# Fitting a minibinder to maleylacetoacetate isomerase

How can a small protein cover an oily patch while satisfying the charged and polar groups around it? This site on maleylacetoacetate isomerase from Pseudomonadota mixes aromatic and aliphatic side chains with acids, bases and amides, which need new partners wherever a binder displaces their water.

Target sequence: MQLYNTFISSASYRVRIALNLKGVAYEYVSVNPLKGDNLKPEYLSVNPQGLIPTLVDGQNTLTQSLAIMEYLEETHPEPPLLPADPVGRARVRALSLVPACEMHPVYTPRVRQYLANELGLDQETSIAFGGHWIGLGFGTLESQLKDSPHTGMFCHGDRPTLADVCLVPQLFIARVVQADVSPYPTLLRIEEACLALPEFKAAHPDNQPDAPADD

Starting minibinder, 66 residues: GGDRRRPITEKDIKEIIAFLKRLKKKYGLNKKELKYLLFMILEPFTPDEEWQKYAKIIYQAIDEMK

Co-folded model of the target and the binder:
Amino acid sequence: MQLYNTFISSASYRVRIALNLKGVAYEYVSVNPLKGDNLKPEYLSVNPQGLIPTLVDGQNTLTQSLAIMEYLEETHPEPPLLPADPVGRARVRALSLVPACEMHPVYTPRVRQYLANELGLDQETSIAFGGHWIGLGFGTLESQLKDSPHTGMFCHGDRPTLADVCLVPQLFIARVVQADVSPYPTLLRIEEACLALPEFKAAHPDNQPDAPADD
Amino acid sequence: GGDRRRPITEKDIKEIIAFLKRLKKKYGLNKKELKYLLFMILEPFTPDEEWQKYAKIIYQAIDEMK
Repeated sequence: MQLYNTFISSASYRVRIALNLKGVAYEYVSVNPLKGDNLKPEYLSVNPQGLIPTLVDGQNTLTQSLAIMEYLEETHPEPPLLPADPVGRARVRALSLVPACEMHPVYTPRVRQYLANELGLDQETSIAFGGHWIGLGFGTLESQLKDSPHTGMFCHGDRPTLADVCLVPQLFIARVVQADVSPYPTLLRIEEACLALPEFKAAHPDNQPDAPADD
Repeated sequence: GGDRRRPITEKDIKEIIAFLKRLKKKYGLNKKELKYLLFMILEPFTPDEEWQKYAKIIYQAIDEMK
């Protein structure tokens, strides 16, 4: 398998975690949108939309991080990222959709480019815009996880699920954009449990080949 | 989708460095955290040869902030 991704992309980070949890080896193919790599003919022949991540599995080209992770759940069912029961599967998917559909899309690179270049927002105002929606999404997740009997060591029980795989990258991006995550102690506890796992550590943006060098 | 980026200028460089210095002081950011934030700050600009030159200047300025 080849994963076309970049270290800092939260959607890329989701797929790296999922591949690691499934024990699936992959070739890390760096596509840095900041440098315009996603617009080069070499990448557009893989994904004409110029988006990351893209997973190539033999003859299959797969896009959209949630769809990719559902594909991995079906092709590599063990260990599972979804519970067996329909209500539990719905819960895990609903929790996953908050980062993936209500938070990330509101403050993507193309939204930030539009805010800056078409609407004339300065960097501080743009960051405040992103922080508002990040805060609403985390407030929803904190409320739903805090009092649920289905919350365990992780978002759903005592094994990582798609919900954890979506949550941890969103918390990473929140810190990059200086959104305050201190109001969400349940999310932070779950993040700590996730980051104790080798699969989450290895997927972390700091540990990728295209990450900036440490001091 | 359409490219909504614009050319980077010397004025932009000065403003970005000043902004990064303010955030470093306000939040106690280390060099890695500033470099991650810079990836988002540079997104509005066209990634041409001048952009690559100016990005290197900003990275150097981050490395020299301590």

All structures and binding outcomes here are computed predictions, not measurements. Each step makes one or more swaps in the best binder so far, called the reference.

## The N-terminal loop and first helix

Q: Step 1 pairs p.Arg6Phe with p.Phe19Tyr. In the binder's N-terminal loop, Arg6 lies against target Asn117 and hydrogen-bonds to it; in helix 1, Phe19 rests on target Gln123, Glu124 and Ile127. Is the variant predicted to bind less well than the reference?

A: No, about as well, and the starting design stays. Binder Phe6 meets target Ala116 and Asn117 without the hydrogen bond, while Tyr19 keeps target Glu124 and Ile127. That bond appears dispensable, at least in this combination.

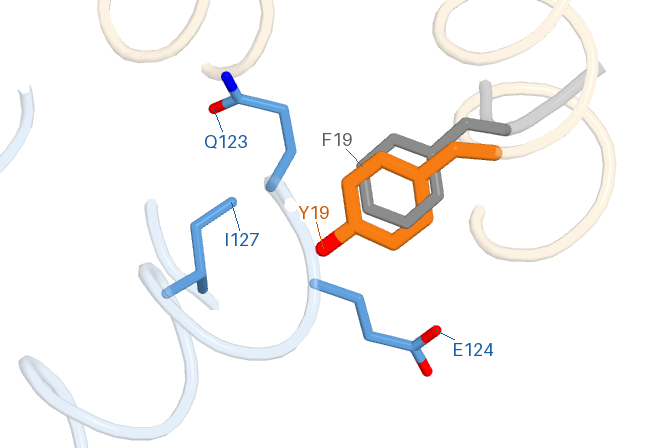
The p.Phe19Tyr swap, with the old side chain gray, the new one orange, and target Gln123, Glu124 and Ile127 blue. The close-ups each come from a single predicted structure, whose polar contacts are dashed; the discussion ignores those that don't recur across predictions.

Q: Step 2 makes p.Arg6Thr alone, again replacing the arginine that lies against target Asn117. Is this variant expected to bind more tightly than the reference?

A: No, far less tightly in the prediction, so it is dropped. The binder cannot be placed reliably, leaving its contacts unknown. A short, branched threonine may offer too little surface to hold the loop against the target.

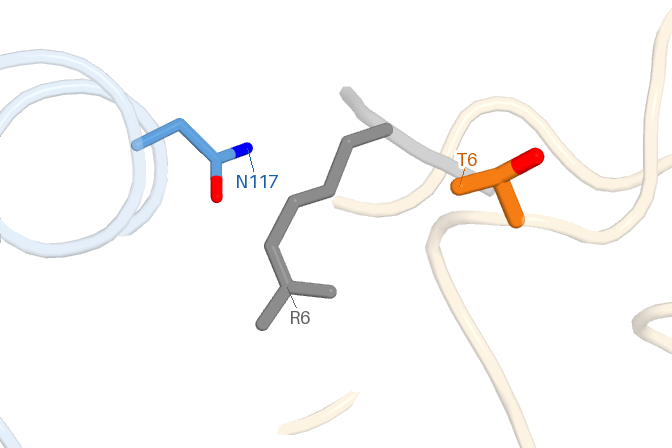
The p.Arg6Thr variant laid onto the reference pose, beside target Asn117.

Q: Step 3 tries p.Arg6Gln, putting an amide in place of that same partner of target Asn117. Does it hurt predicted binding?

A: Yes, badly, and the reference stands. Again no dependable pose emerges. Glutamine can hydrogen-bond yet fares poorly, whereas phenylalanine is tolerated in step 1, so the position may need a broad, flat group such as a guanidinium or an aromatic ring.

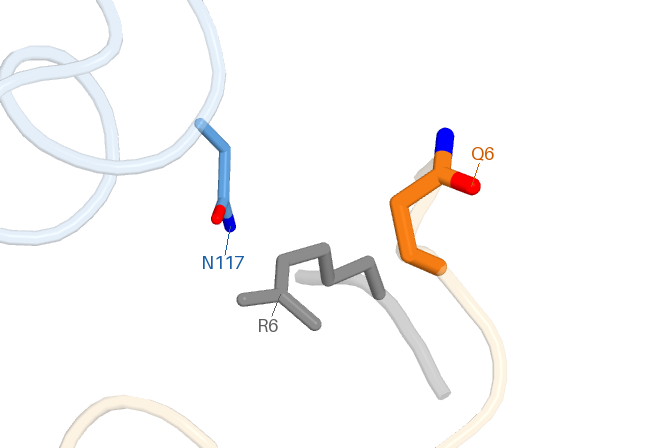
The p.Arg6Gln variant overlaid on the reference pose, with target Asn117.

## The aromatic face of the second helix

Q: Step 4 combines p.Phe19Val and p.Tyr36Glu. Binder Phe19 covers target Gln123, Glu124 and Ile127. Binder Tyr36, in helix 2, nestles among target Phe7, Ile8, Phe172, Val176 and Pro212 and hydrogen-bonds to Asp206. Is modelled binding tighter or looser?

A: Much looser in the model, and neither swap is kept. The bound arrangement is uncertain. Putting a carboxylate in an oily pocket near an aspartate is plausibly costly, but valine also removes packing surface, and the effects cannot be separated.

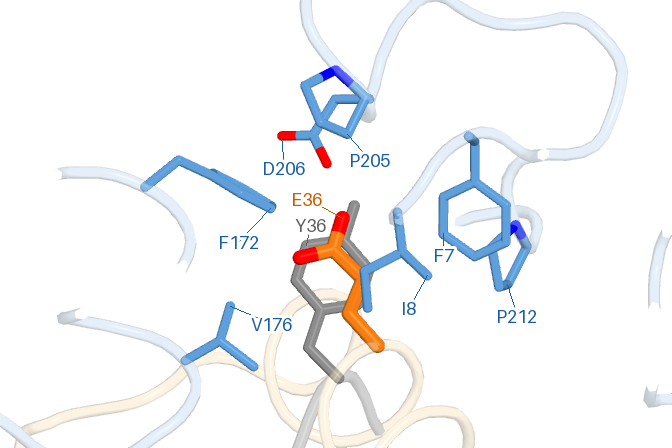
The p.Tyr36Glu swap among target Phe7, Ile8, Phe172, Val176, Asp206 and Pro212.

Q: Step 5 makes p.Arg22Lys and p.Phe39Met. Binder Arg22, in helix 1, grazes target Glu124, while Phe39, in helix 2, sits against target Phe7, Ile8, Leu34 and Pro212. Predicted gain, loss or no change?

A: A large predicted loss, so the reference is unchanged. There is no trustworthy pose to inspect. Flexible methionine may fill this hydrophobic patch less well than a rigid ring, although the lysine could also contribute.

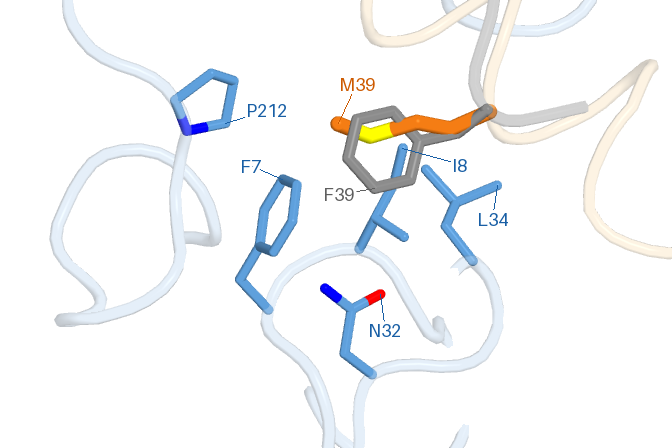
The p.Phe39Met swap beside target Phe7, Ile8, Asn32, Leu34 and Pro212.

## The flanks of the hydrophobic patch

Q: Step 6 introduces p.Leu23Arg in helix 1, where the leucine has no lasting contact with the target. How does predicted affinity change?

A: Predicted affinity rises sharply, and this variant becomes the reference. Binder Arg23 forms a salt bridge with target Glu124, lies along Ile127 and Gln178, and hydrogen-bonds to Gln178 and the Val177 backbone. Its length and charged tip probably let it engage polar groups that leucine can neither reach nor satisfy.

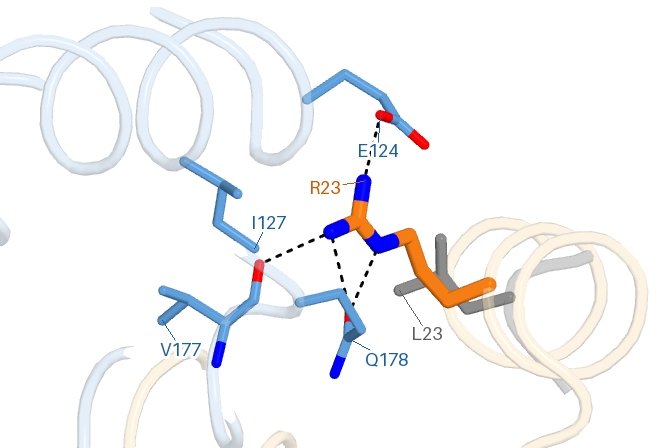
The p.Leu23Arg swap with target Glu124, Ile127, Val177 and Gln178.

Q: Step 7 applies p.Lys35Val to a helix 2 lysine that leans on target Pro212. Is the variant predicted to bind less well than the reference?

A: No, just about as well, and it is not adopted. Binder Val35 still touches target Pro212, suggesting that this contact relies on hydrocarbon surface more than on charge.

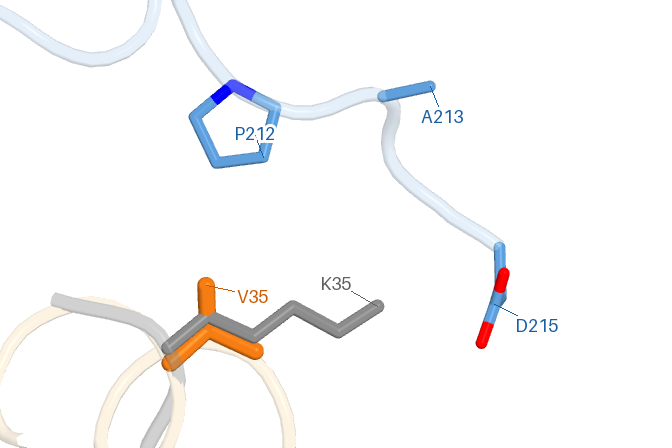
The p.Lys35Val swap near target Pro212, Ala213 and Asp215.

## Along the target helix bearing Gln113

Q: Step 8 joins p.Arg4Tyr and p.Glu43Gln. Binder Arg4, in the N-terminal loop, touches target Tyr114, pairs with Glu118 and has a backbone hydrogen bond to Asn117. Binder Glu43, in helix 2, touches target Pro109, pairs with Arg112 and has a backbone hydrogen bond to Gln113. Is tighter binding expected?

A: No, predicted binding is about equally tight, so the reference stays. Both salt bridges disappear, but those backbone bonds persist, and binder Tyr4 lies against target Gln113, Tyr114 and Glu118. Either both swaps matter little or their effects cancel.

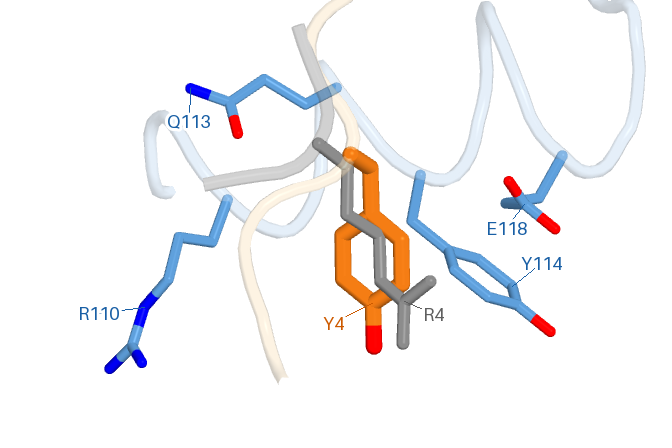
The p.Arg4Tyr swap beside target Arg110, Gln113, Tyr114 and Glu118.

Q: Step 9 makes p.Pro44Leu in helix 2. The proline contacts target Ala116 and has a backbone hydrogen bond to Asn117. Does the swap hurt predicted binding?

A: No, it helps, and the variant is the new reference. Binder Leu44 keeps those contacts and adds target Arg112 and Gln113, while binder Met40 gains a backbone hydrogen bond to target Arg112. Proline constrains the backbone and lacks an amide hydrogen, so removing it may help the helix settle, quite apart from any packing that leucine adds.

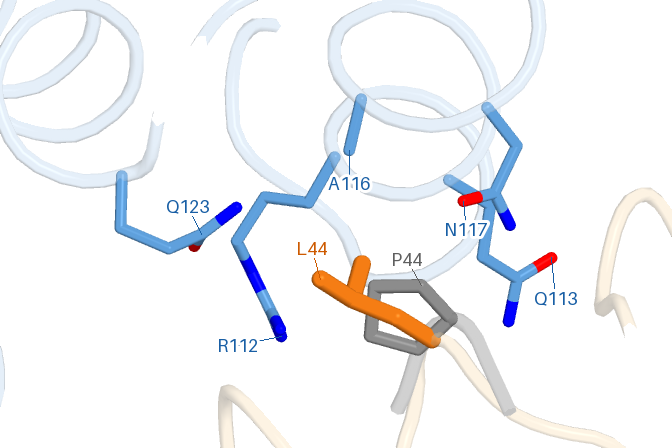
The p.Pro44Leu swap with target Arg112, Gln113, Ala116, Asn117 and Gln123.

## Around the rim

Q: Step 10 combines p.Arg23Met and p.Ile41Asn. Binder Arg23 engages target Glu124, Ile127, Val177 and Gln178, whereas Ile41, in helix 2, only brushes target Gln123. Is the variant modelled to bind more tightly or more loosely?

A: More loosely in the model, and it is set aside. Binder Met23 retains only packing against target Gln178, and Asn41 rests on target Gln123. Losing arginine's salt bridge and hydrogen bonds is the likely cost, consistent with step 6, though the asparagine may share responsibility.

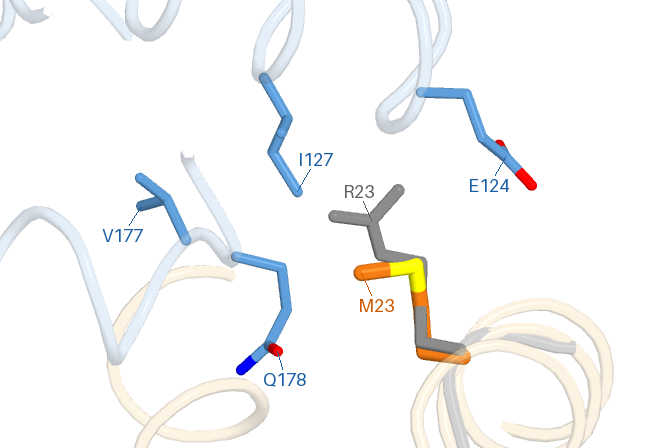
The p.Arg23Met swap near target Glu124, Ile127, Val177 and Gln178.

Q: Step 11 pairs p.Arg4Tyr with p.Trp51Leu. Binder Arg4 now touches target Gln113 and Glu118, with backbone hydrogen bonds to Gln113 and Asn117. Binder Trp51, in helix 3, leans on target Leu34. Predicted gain, loss or no change?

A: A predicted gain, and both swaps enter the reference. Binder Tyr4 spreads over target Gln113, Tyr114 and Glu118. Binder Leu51 scarcely reaches target Leu34, but binder Pro47 gains contact with target Leu34 and Gly36, and binder Gln52 hydrogen-bonds to that leucine's backbone. The smaller side chain may let its neighbours approach, but neither swap is tested alone.

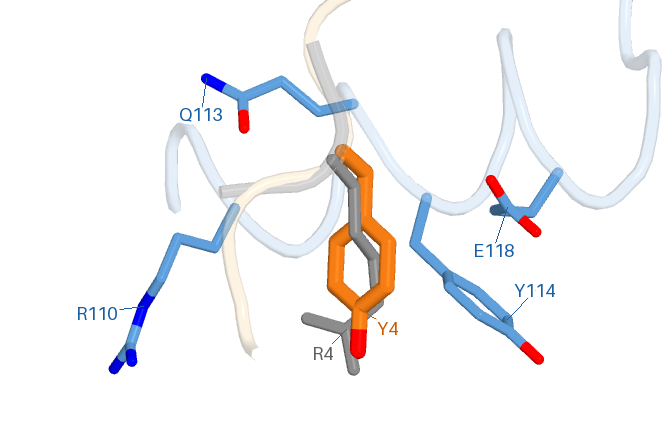
The p.Arg4Tyr swap against target Arg110, Gln113, Tyr114 and Glu118.

Q: Step 12 makes p.Asn30Thr and p.Asp63Glu. Binder Asn30, in a loop, has no consistent target partner, and Asp63, in helix 3, just skims target Asp215. What happens to predicted affinity?

A: Predicted affinity holds roughly steady, and the reference stays. Neither new side chain maintains a target contact, so these positions probably lie too far out to matter much.

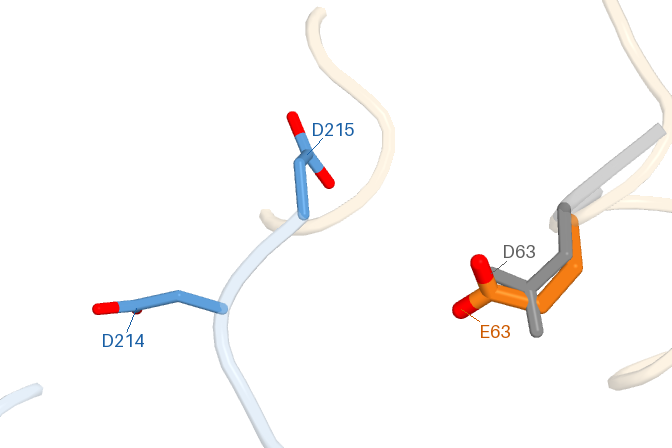
The p.Asp63Glu swap with target Asp214 and Asp215.

## The second helix beside target Arg112

Q: Step 13 combines p.Met40Leu and p.Leu44Ile. Binder Met40 contacts target Arg112, Val176 and Val177, and Leu44 contacts target Arg112, Gln113 and Ala116. Is the variant expected to bind less well?

A: No, about as well by prediction, and neither swap is retained. Binder Leu40 trades target Val177 for Ile8, while Ile44 gives up target Ala116. Their backbone hydrogen bonds, to target Arg112 and Asn117 respectively, survive. This surface seems to accept modest changes in hydrophobic shape.

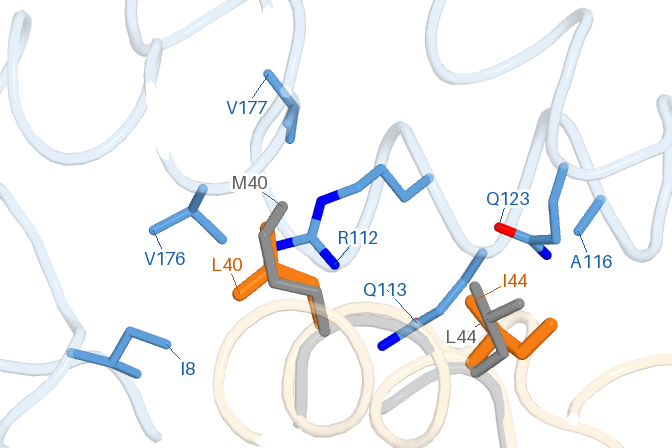
The p.Met40Leu and p.Leu44Ile swaps among target Ile8, Arg112, Gln113, Ala116, Val176 and Val177.

Q: Step 14 tries p.Leu44Gln, placing a polar side chain where leucine meets target Arg112, Gln113 and Ala116. Is it predicted to bind more tightly than the reference?

A: No, about as tightly, so leucine remains. Binder Gln44 loses that packing but hydrogen-bonds to target Gln123 and keeps the backbone bond to Asn117. With leucine, isoleucine and glutamine all tolerated, the benefit in step 9 plausibly comes from removing proline.

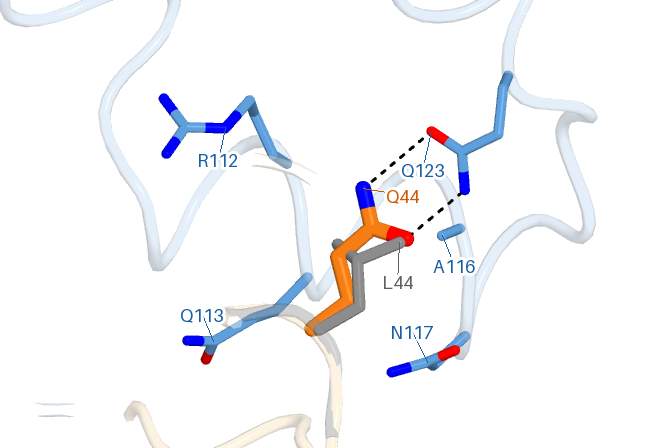
The p.Leu44Gln swap beside target Arg112, Gln113, Ala116, Asn117 and Gln123.

## Tyrosines at the edges

Q: Step 15 makes p.Tyr4His. The loop tyrosine lies on target Gln113, Tyr114 and Glu118, with a backbone hydrogen bond to Asn117. Does this hurt computed binding?

A: No, computed binding is essentially unchanged, and tyrosine stays. Binder His4 preserves these contacts and adds a hydrogen bond to target Glu118. Either ring seems adequate, and the extra bond may bring little because water competes for the same groups.

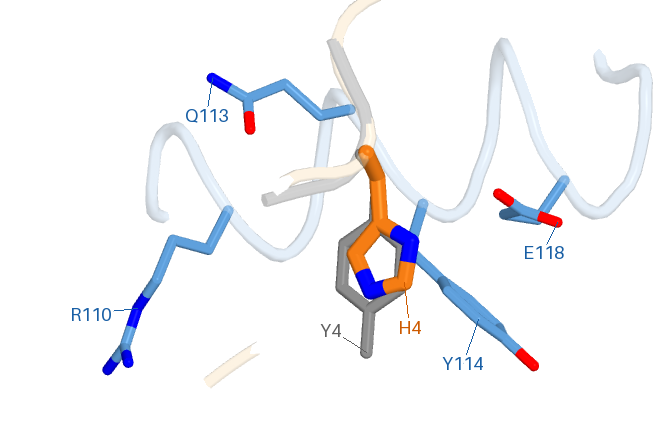
The p.Tyr4His swap with target Arg110, Gln113, Tyr114 and Glu118.

Q: Step 16 applies p.Tyr27Leu in helix 1, where the tyrosine rests against target Gln178. Is predicted binding tighter or looser than for the reference?

A: Looser in the prediction, so the swap is dropped. Binder Leu27 still touches target Gln178, but binder Arg23 loses its salt bridge to target Glu124, its packing against Ile127 and its bond to the Val177 backbone. The tyrosine ring may therefore help to hold the arginine, a helical turn away, in position.

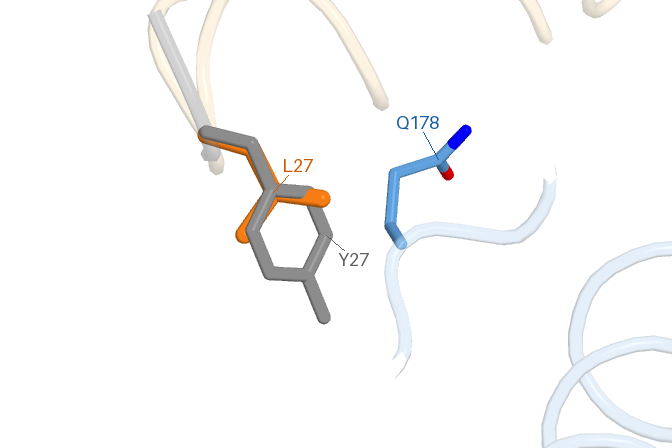
The p.Tyr27Leu swap beside target Gln178.

## The whole interface

The best design overall is the reference from step 11. It carries p.Arg4Tyr, p.Leu23Arg, p.Pro44Leu and p.Trp51Leu, has a confidently modelled interface, and is predicted to bind far better than the start.

Final sequence: GGDYRRPITEKDIKEIIAFLKRRKKKYGLNKKELKYLLFMILELFTPDEELQKYAKIIYQAIDEMK

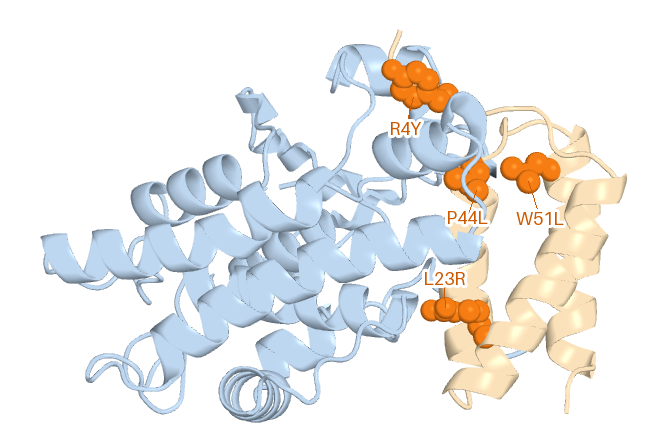
The final complex, with the target pale blue, the binder pale orange, and side chains that differ from the start as orange spheres.

The predictions favor an aromatic core, with binder Tyr36 and Phe39 covering the patch around target Phe7 and Ile8, although the evidence for each comes from paired swaps. Beside it, they favor arginine at binder position 23, linking target Glu124 to Val177 and Gln178, with binder Tyr27 as its apparent support.

Along the target helix bearing Asn117, they favor arginine or possibly an aromatic ring at binder position 6, and leucine, isoleucine or glutamine over proline at 44. Tyrosine or histidine at binder position 4 does well together with leucine at 51, while positions 30, 35, 40 and 63 tolerate the swaps tried.

The predictions argue against threonine or glutamine at binder position 6, a nonpolar side chain at 23 and leucine at 27. Less certainly, they also warn against an acid at 36 or losing the ring at 39.